Side-chain changes in a nanobody directed at a bacterial carrier domain-containing protein

The target was a bacterial carrier domain-containing protein, or possibly one domain of it: MDKGEIAAVVRRELQRIAPEADIEALDPDGDVREELDIDSMDLLRFVTALDAELGVSVPESDYRRIATVRGCTDYLAEKLAQRAAQRAAQGRR

The starting binder was a nanobody (VHH): DVQLVESGGGLVQPGGSLRLSCAASGFTDSLIAMGWFRQAPGKEREFIGAILVLLGLTYYAVSEKGRFTISRDNSKNTLYLQMNSLRPEDTAVYYCAAQDRVADTISDPSTYDYWGQGTLVTVSS

Modelled complex:
Amino acid sequence: MDKGEIAAVVRRELQRIAPEADIEALDPDGDVREELDIDSMDLLRFVTALDAELGVSVPESDYRRIATVRGCTDYLAEKLAQRAAQRAAQGRR
Amino acid sequence: DVQLVESGGGLVQPGGSLRLSCAASGFTDSLIAMGWFRQAPGKEREFIGAILVLLGLTYYAVSEKGRFTISRDNSKNTLYLQMNSLRPEDTAVYYCAAQDRVADTISDPSTYDYWGQGTLVTVSS
């Protein structure tokens, strides 16, 4: 997955928790909780969906890093790349 | 489209040090990882190590035991390989490579989409 594909996943899952919102018009640097008026249960649903689709678990201590579409995209790219690097190291043995 | 250009290769005496550079240009914001490989005559291309662009975390081949250090200058889009305590068996063409996608591994040359032309390092008396 490249960053464009990861951002598309982020926007799609946001659309599912905010079905009446125009996610394509969302500022990539805008705070999604404020712009979409989503609560703690919506955020938990979003994080759970990302884990189900990408296998990336986002702990509550990292929620500030996923507050925007850009931040969330970069966070997911980082975690996926780290996982791939760790799997490559294990495969050597 | 990304271009990679290595520099800094040359002749060095055993026990010496050398720093290789790799200048990245073009659409570098797409990059996920950058890596160093080397190929000695008659051998397959060997993974040295890689850096994850976003966090600057480095990963080295298991056979690498601390003589080589990878770093990156984000402001110049430049990857470095610092090589210390060089030995004749380190003689090879050294390649810079980059990925713009998350792959299953960072150590397989086939997962890198962009390659430099290589720079020759010769370690000899």
């Amino acid at each position: 997955m490249d960053k464009g594909e990861i951002a598309a996943v982020v926007r799609r899952e946001l659309q599912r928790i905010a079905p009446e919102a125009d996610i394509e018009a969302l500022d990539p640097d805008g705070d999604v909780r404020e712009e979409l008026d989503i609560d703690s249960m919506d955020l938990l649903r979003f994080v759970t969906a990302l884990d189900a689709e990408l296998g990336v678990s986002v702990p509550e201590s990292d929620y500030r890093r996923i507050a925007t579409v850009r931040g969330c995209t970069d966070y997911l790219a980082e975690k996926l790349a780290q996982r791939a690097a760790q799997r490559a190291a294990q495969g050597r043995r | 489209d990304v271009q990679l250009v290595e520099s800094g290769g040359g002749l060095v005496q055993p026990g010496g040090s050398l720093r290789l550079s790799c200048a990245a240009s073009g659409f570098t914001d797409s990059l996920i990882a950058m890596g160093w490989f080397r190929q000695a005559p008659g051998k397959e291309r060997e993974f040295i190590g890689a850096i994850l662009v976003l966090l600057g975390l480095t990963y080295y081949a298991v056979s690498e035991k601390g003589r080589f250090t990878i770093s990156r200058d984000n402001s110049k889009n430049t990857l470095y390989l610092q090589m210390n305590s060089l030995r004749p068996e380190d003689t090879a063409v050294y390649y810079c490579a980059a990925q713009d996608r998350v792959a299953d591994t960072i150590s397989d040359p086939s997962t890198y989409d962009y390659w430099g032309q290589g720079t020759l390092v010769t370690v000899s008396s």

The site comprised the target's N-terminus and a helical stretch from about Asp74 to Ala85. At the N-terminus, binder Ile32 (CDR1) rested against Lys3, Arg101 (CDR3) formed salt bridges with Asp2 and Glu5, and Val102 shared a backbone hydrogen bond with Met1. The helix was met by binder Leu52, Leu54, Leu55, Leu57 and Tyr59 of CDR2, and by Val102 and Ile106 of CDR3. Numbering runs sequentially along each chain and follows no antibody scheme.

All structures and outcomes described here were predicted by computation, and none was measured in an assay. Each design was made from, and compared with, the best sequence so far, termed the parent sequence.

1. L54S was predicted to be neutral, and the parent sequence was retained. Binder Leu54 had lain against target Asp74 and Glu78, whereas the smaller serine reached only Glu78. The contact with Asp74 therefore appeared dispensable, as did a hydrophobic side chain beside these acidic residues.

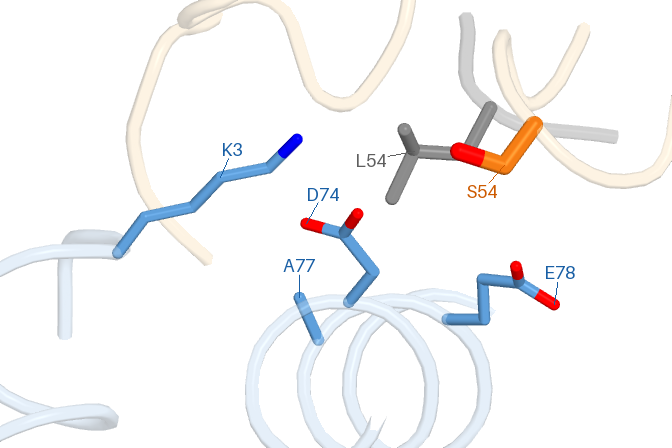
The L54S change, with the old side chain in gray, the new one in orange, and target Lys3, Asp74, Ala77 and Glu78 in blue. These views use one predicted model apiece and draw its polar contacts as dashes; a bond that most other predictions lack is treated as absent in the text.

2. L54W scored level with the parent sequence and was not kept. Tryptophan preserved the contact with target Asp74 and gave up the one with Glu78. Since a small polar residue and a large aromatic one were both tolerated, position 54 seemed to impose little constraint on size.

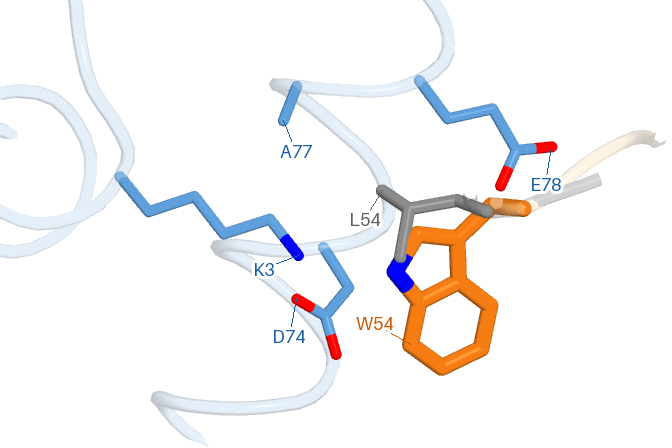
The L54W change beside target Lys3, Asp74, Ala77 and Glu78.

3. T105F made no appreciable difference to the score and was set aside. In CDR3, Thr105 had only grazed target Ala84 and Ala88, while phenylalanine settled against Arg87 and Ala88. Added packing at this end of the site brought no predicted benefit.

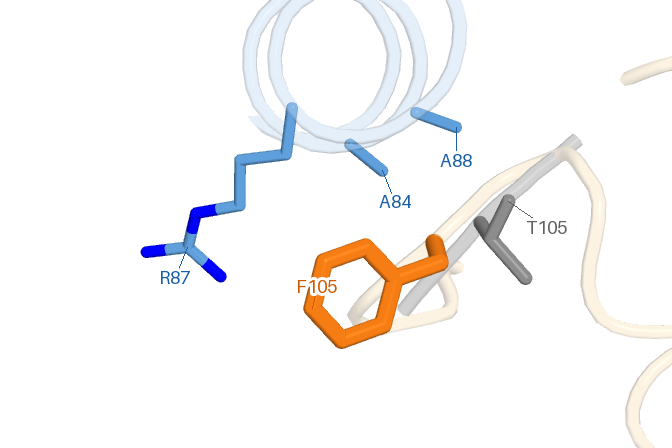
The T105F change with target Ala84, Arg87 and Ala88.

4. V102H was strongly disfavored by the calculation. Binder Val102 had combined its backbone hydrogen bond to target Met1 with side-chain packing against Leu80 and Ala81. The histidine design could not be placed reliably on the target, so its contacts were unknown. A larger, polar ring was probably ill suited to this nonpolar patch.

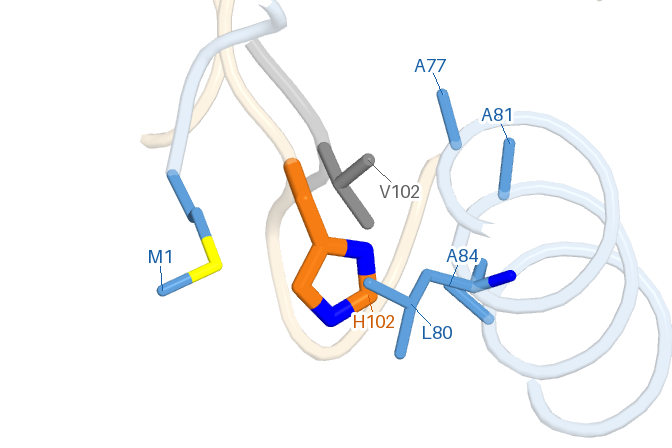
The V102H change with target Met1, Ala77, Leu80, Ala81 and Ala84.

5. V102A scored below the parent sequence. Again, no dependable binding geometry emerged. Alanine is nonpolar but lacks the two methyl groups with which valine could reach target Leu80 and Ala81. Taken with the histidine result, this suggested that the position needed a hydrophobic side chain of a particular size.

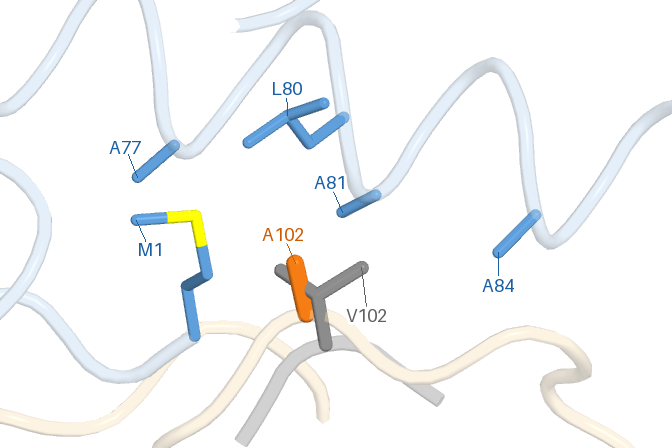
The V102A change with target Met1, Ala77, Leu80, Ala81 and Ala84.

6. L52I was neither favored nor disfavored, and leucine stayed. Binder Leu52 had touched target Ala81 and Gln82. Isoleucine retained only Ala81, and binder Leu57 also lost its contact with Gln82. Nonpolar packing against that glutamine apparently contributed little in this background.

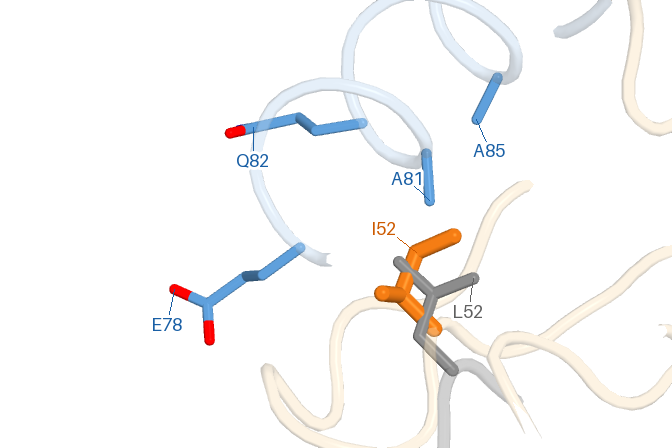
The L52I change facing target Glu78, Ala81, Gln82 and Ala85.

7. Q99R gave a far poorer predicted binder. Gln99, in CDR3, had made no persistent contact with the target, and the arginine design yielded no reliable complex. The contacts did not explain the loss, although a long, charged side chain may have disturbed the conformation of the loop.

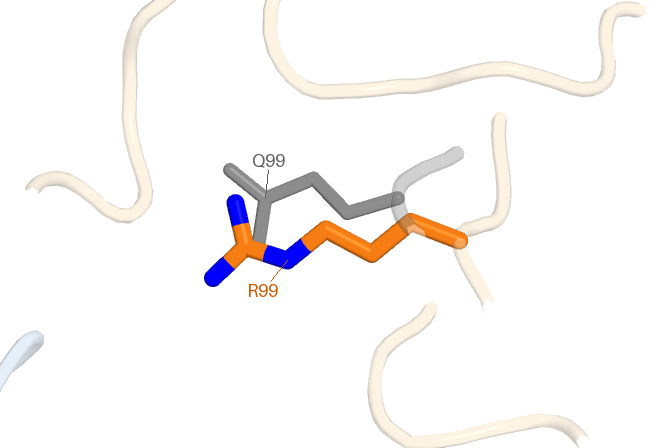
The Q99R change, with no target residue near enough to be shown.

8. L57D+D100V was far superior by the score and became the parent sequence. In CDR2, Asp57 replaced the leucine's packing against target Gln82 with a hydrogen bond, a suitable pairing for an amide, though it also brought a negative charge close to target Glu78. Binder Leu52 gained a contact with Glu78. In CDR3, Asp100 had lightly brushed target Asp2, and Val100 lay just as loosely by Asp2 and Lys3. The gain may have come from the new hydrogen bond, from removing an acid near Asp2, or from both, as neither change was tested alone.

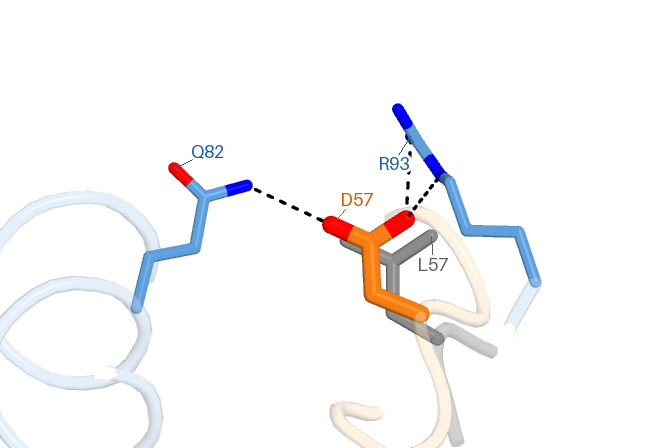
The L57D change with target Gln82 and Arg93.

9. V100I was predicted to be neutral and was not carried forward. Like valine, isoleucine made only glancing contact with target Asp2 and Lys3. The extra carbon seemed to find neither useful packing nor an obstacle.

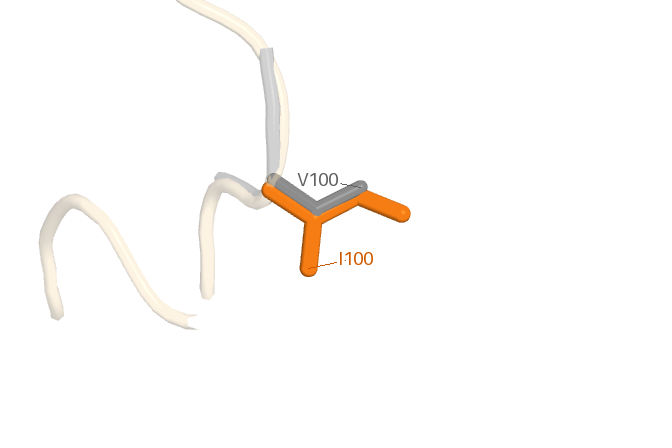
The V100I change, with no target residue close enough to appear.

10. A103F scored far below the parent sequence. Both alanine and phenylalanine at this CDR3 position scarcely reached target Ala84. Elsewhere, binder Leu52 lost its packing against target Glu78, and binder Asp57 no longer lay near that residue. These shifts did not readily account for so large a loss; the ring may have crowded the loop next to Val102.

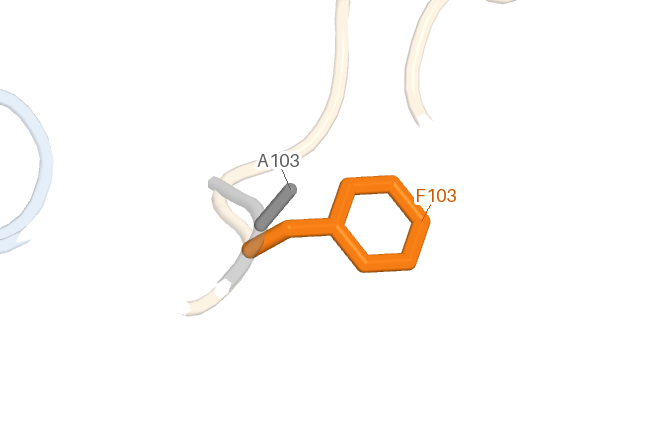
The A103F change, with no target residue within drawing range.

11. V53K was predicted to be deleterious. Val53, in CDR2, had been in marginal contact with target Glu78. Lysine might have paired with that acid, but it formed no lasting interaction with the target. The cost possibly arose within the binder, where a branched nonpolar residue could help to support the loop.

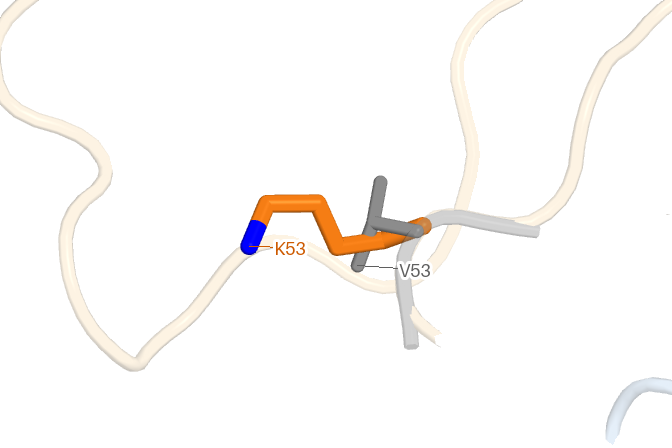
The V53K change, with no target residue near enough to be drawn.

12. L55I was inferior by the score. Isoleucine kept the leucine's contact with target Glu78 and added one with Gln82. Around it, binder Leu54 traded target Asp74 for Ala77, while binder Leu52 and Asp57 lost their close approaches to Glu78. Branching next to the backbone may have altered how CDR2 sat on the helix, outweighing the added packing.

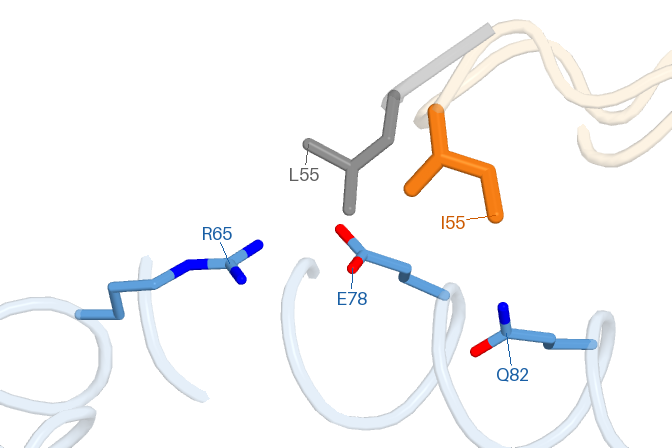
The L55I change with target Arg65, Glu78 and Gln82.

13. D57S+V102I was disfavored by the calculation. Binder Ser57 escaped the like-charge approach to target Glu78 but lost the hydrogen bond to Gln82. Binder Ile102 kept the backbone bond to target Met1 and the packing against Leu80, and also reached Ala77. In CDR2, Leu52 exchanged target Glu78 for Ala85, and Leu55 gained target Gln82. Either the missing hydrogen bond or the extra bulk at position 102 could have been responsible.

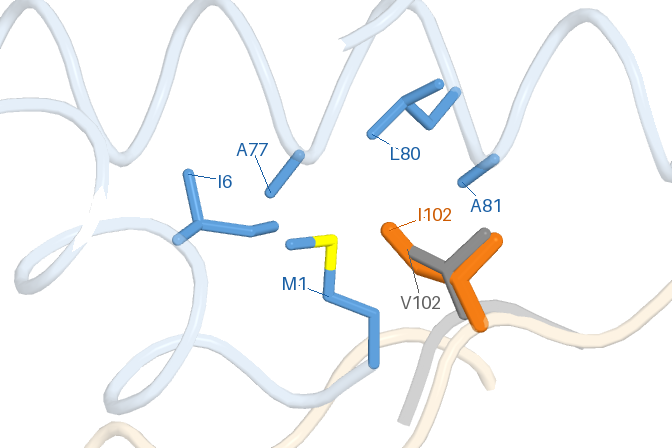
The V102I change among target Met1, Ile6, Ala77, Leu80 and Ala81.

14. L55G was predicted to be beneficial and was carried forward. Leucine had rested on target Glu78, which glycine hardly reached. Binder Leu52 also lost its contact with Glu78, and binder Asp57 was no longer close to that like charge. Reduced repulsion may have helped, but it had also accompanied the deleterious L55I. Glycine perhaps allowed CDR2 a more relaxed backbone conformation than either larger residue.

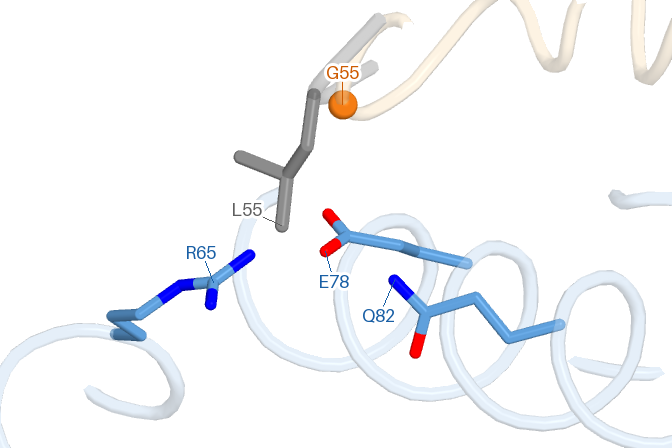
The L55G change with target Arg65, Glu78 and Gln82.

15. I32M was far inferior to the parent sequence by the score. Methionine maintained this CDR1 position's contact with target Lys3 and extended to Ala77, while binder Arg101 lost a contact with target Met1. The longer, more flexible chain may have fitted less well beside the target's N-terminus than the compact isoleucine, despite its greater reach.

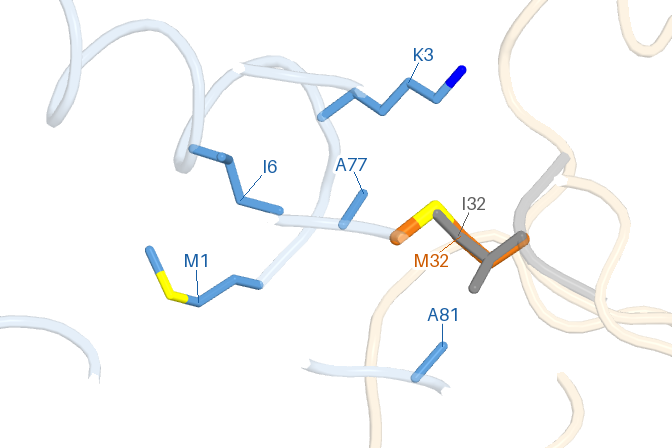
The I32M change among target Met1, Lys3, Ile6, Ala77 and Ala81.

16. T111D scored above the parent sequence and replaced it. Neither threonine nor aspartate at this CDR3 position engaged the target consistently. Binder Val102, however, regained packing against target Ala81, and binder Arg101 lost its contact with target Met1. The benefit was presumably indirect, perhaps arising through the shape or charge of the loop.

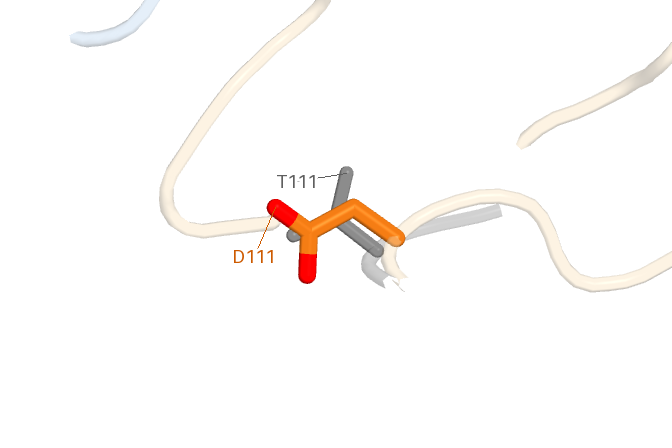
The T111D change, with no target residue close enough to be shown.

17. L52M was predicted to be strongly deleterious. Methionine kept the leucine's contact with target Ala81 but not that with Gln82. In addition, binder Ile32 parted from target Lys3, and binder Val102 from target Ala81. Because L52I had lost Gln82 without penalty in an earlier background, the wider loosening of CDR1 and CDR3 was the likelier cause.

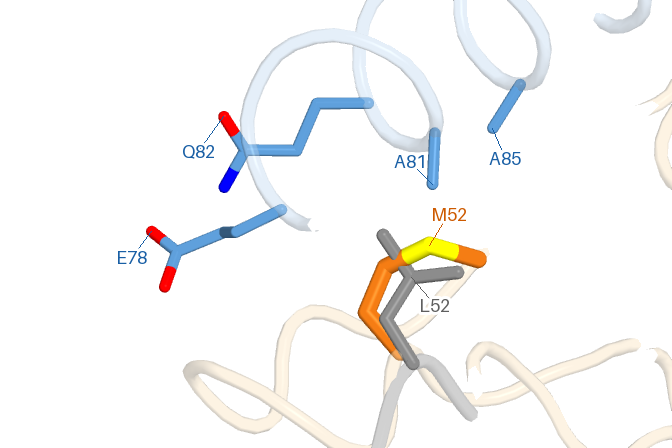
The L52M change facing target Glu78, Ala81, Gln82 and Ala85.

18. I32L+V102A gave a much poorer predicted binder. Binder Leu32 still met target Lys3, and binder Ala102 kept the bond to Met1 and the contact with Leu80 but lost Ala81. Binder Asp57, Tyr59 and Arg101 lost their interactions with target Gln82, Gln86 and Asp2, respectively. New salt bridges from binder Arg101 and Asp104 to target Glu5 and Arg87 did not compensate, nor did a backbone hydrogen bond from binder Ile106 to target Ala84. V102A had been deleterious alone and probably contributed, but the effect of I32L was not isolated.

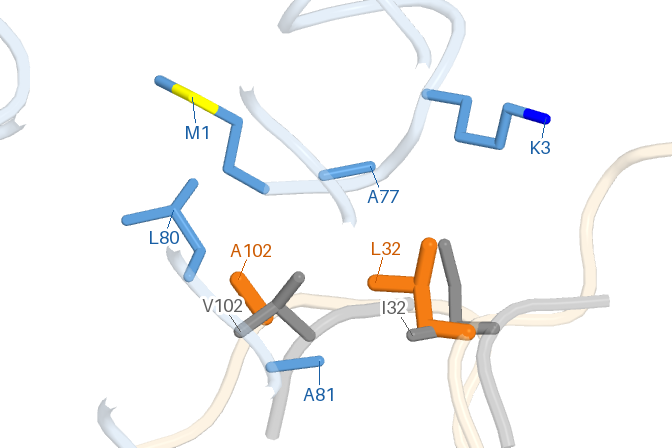
The I32L+V102A changes with target Met1, Lys3, Ala77, Leu80 and Ala81.

The best sequence overall was design 16, which carried L55G+L57D+D100V+T111D and scored far above the starting nanobody: DVQLVESGGGLVQPGGSLRLSCAASGFTDSLIAMGWFRQAPGKEREFIGAILVLGGDTYYAVSEKGRFTISRDNSKNTLYLQMNSLRPEDTAVYYCAAQVRVADTISDPSDYDYWGQGTLVTVSS

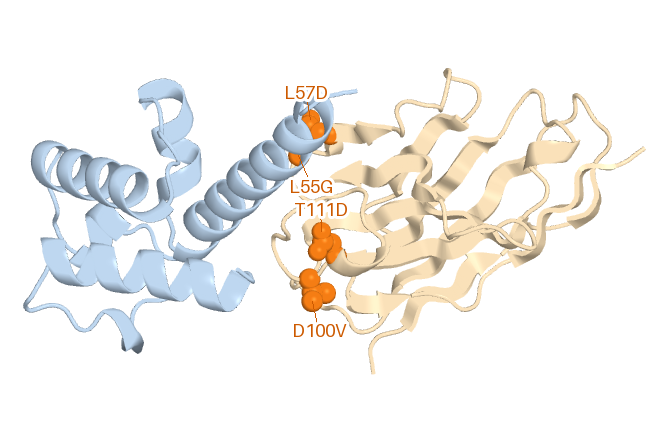
The whole final complex, with the target in pale blue, the binder in pale orange, and side chains differing from the start as orange spheres.

Taken together, the predictions favored a binder that held the target's N-terminus and helix at once. In the confidently modelled final interface, binder Val102 linked the two, bonding to the backbone of Met1 and packing against Leu80 and Ala81. Binder Ile32 and Arg101 rested on target Lys3 and Asp2, while binder Asp29 made a backbone hydrogen bond with target Lys3 and a salt bridge with Arg70. Along the target helix, binder Leu52 covered Ala81 and Gln82, Leu54 met Asp74 and Glu78, Asp57 hydrogen-bonded to Gln82, Tyr59 lay on Ala85 and Gln86, and Ile106 touched Ala85.

The calculation preferred branched nonpolar side chains at the central binder positions: valine at 102, isoleucine at 32, and leucine or isoleucine at 52. It also favored glycine at 55, aspartate at 111, and aspartate at 57 together with valine or isoleucine at 100. Positions 54 and 105 tolerated the changes tried. The predictions argued against methionine at 32 or 52, histidine or alanine at 102, isoleucine at 55, phenylalanine at 103, and the basic residues tried at 53 and 99. Additional contacts alone were a poor guide to predicted binding, and residues with little or no target contact could still matter greatly.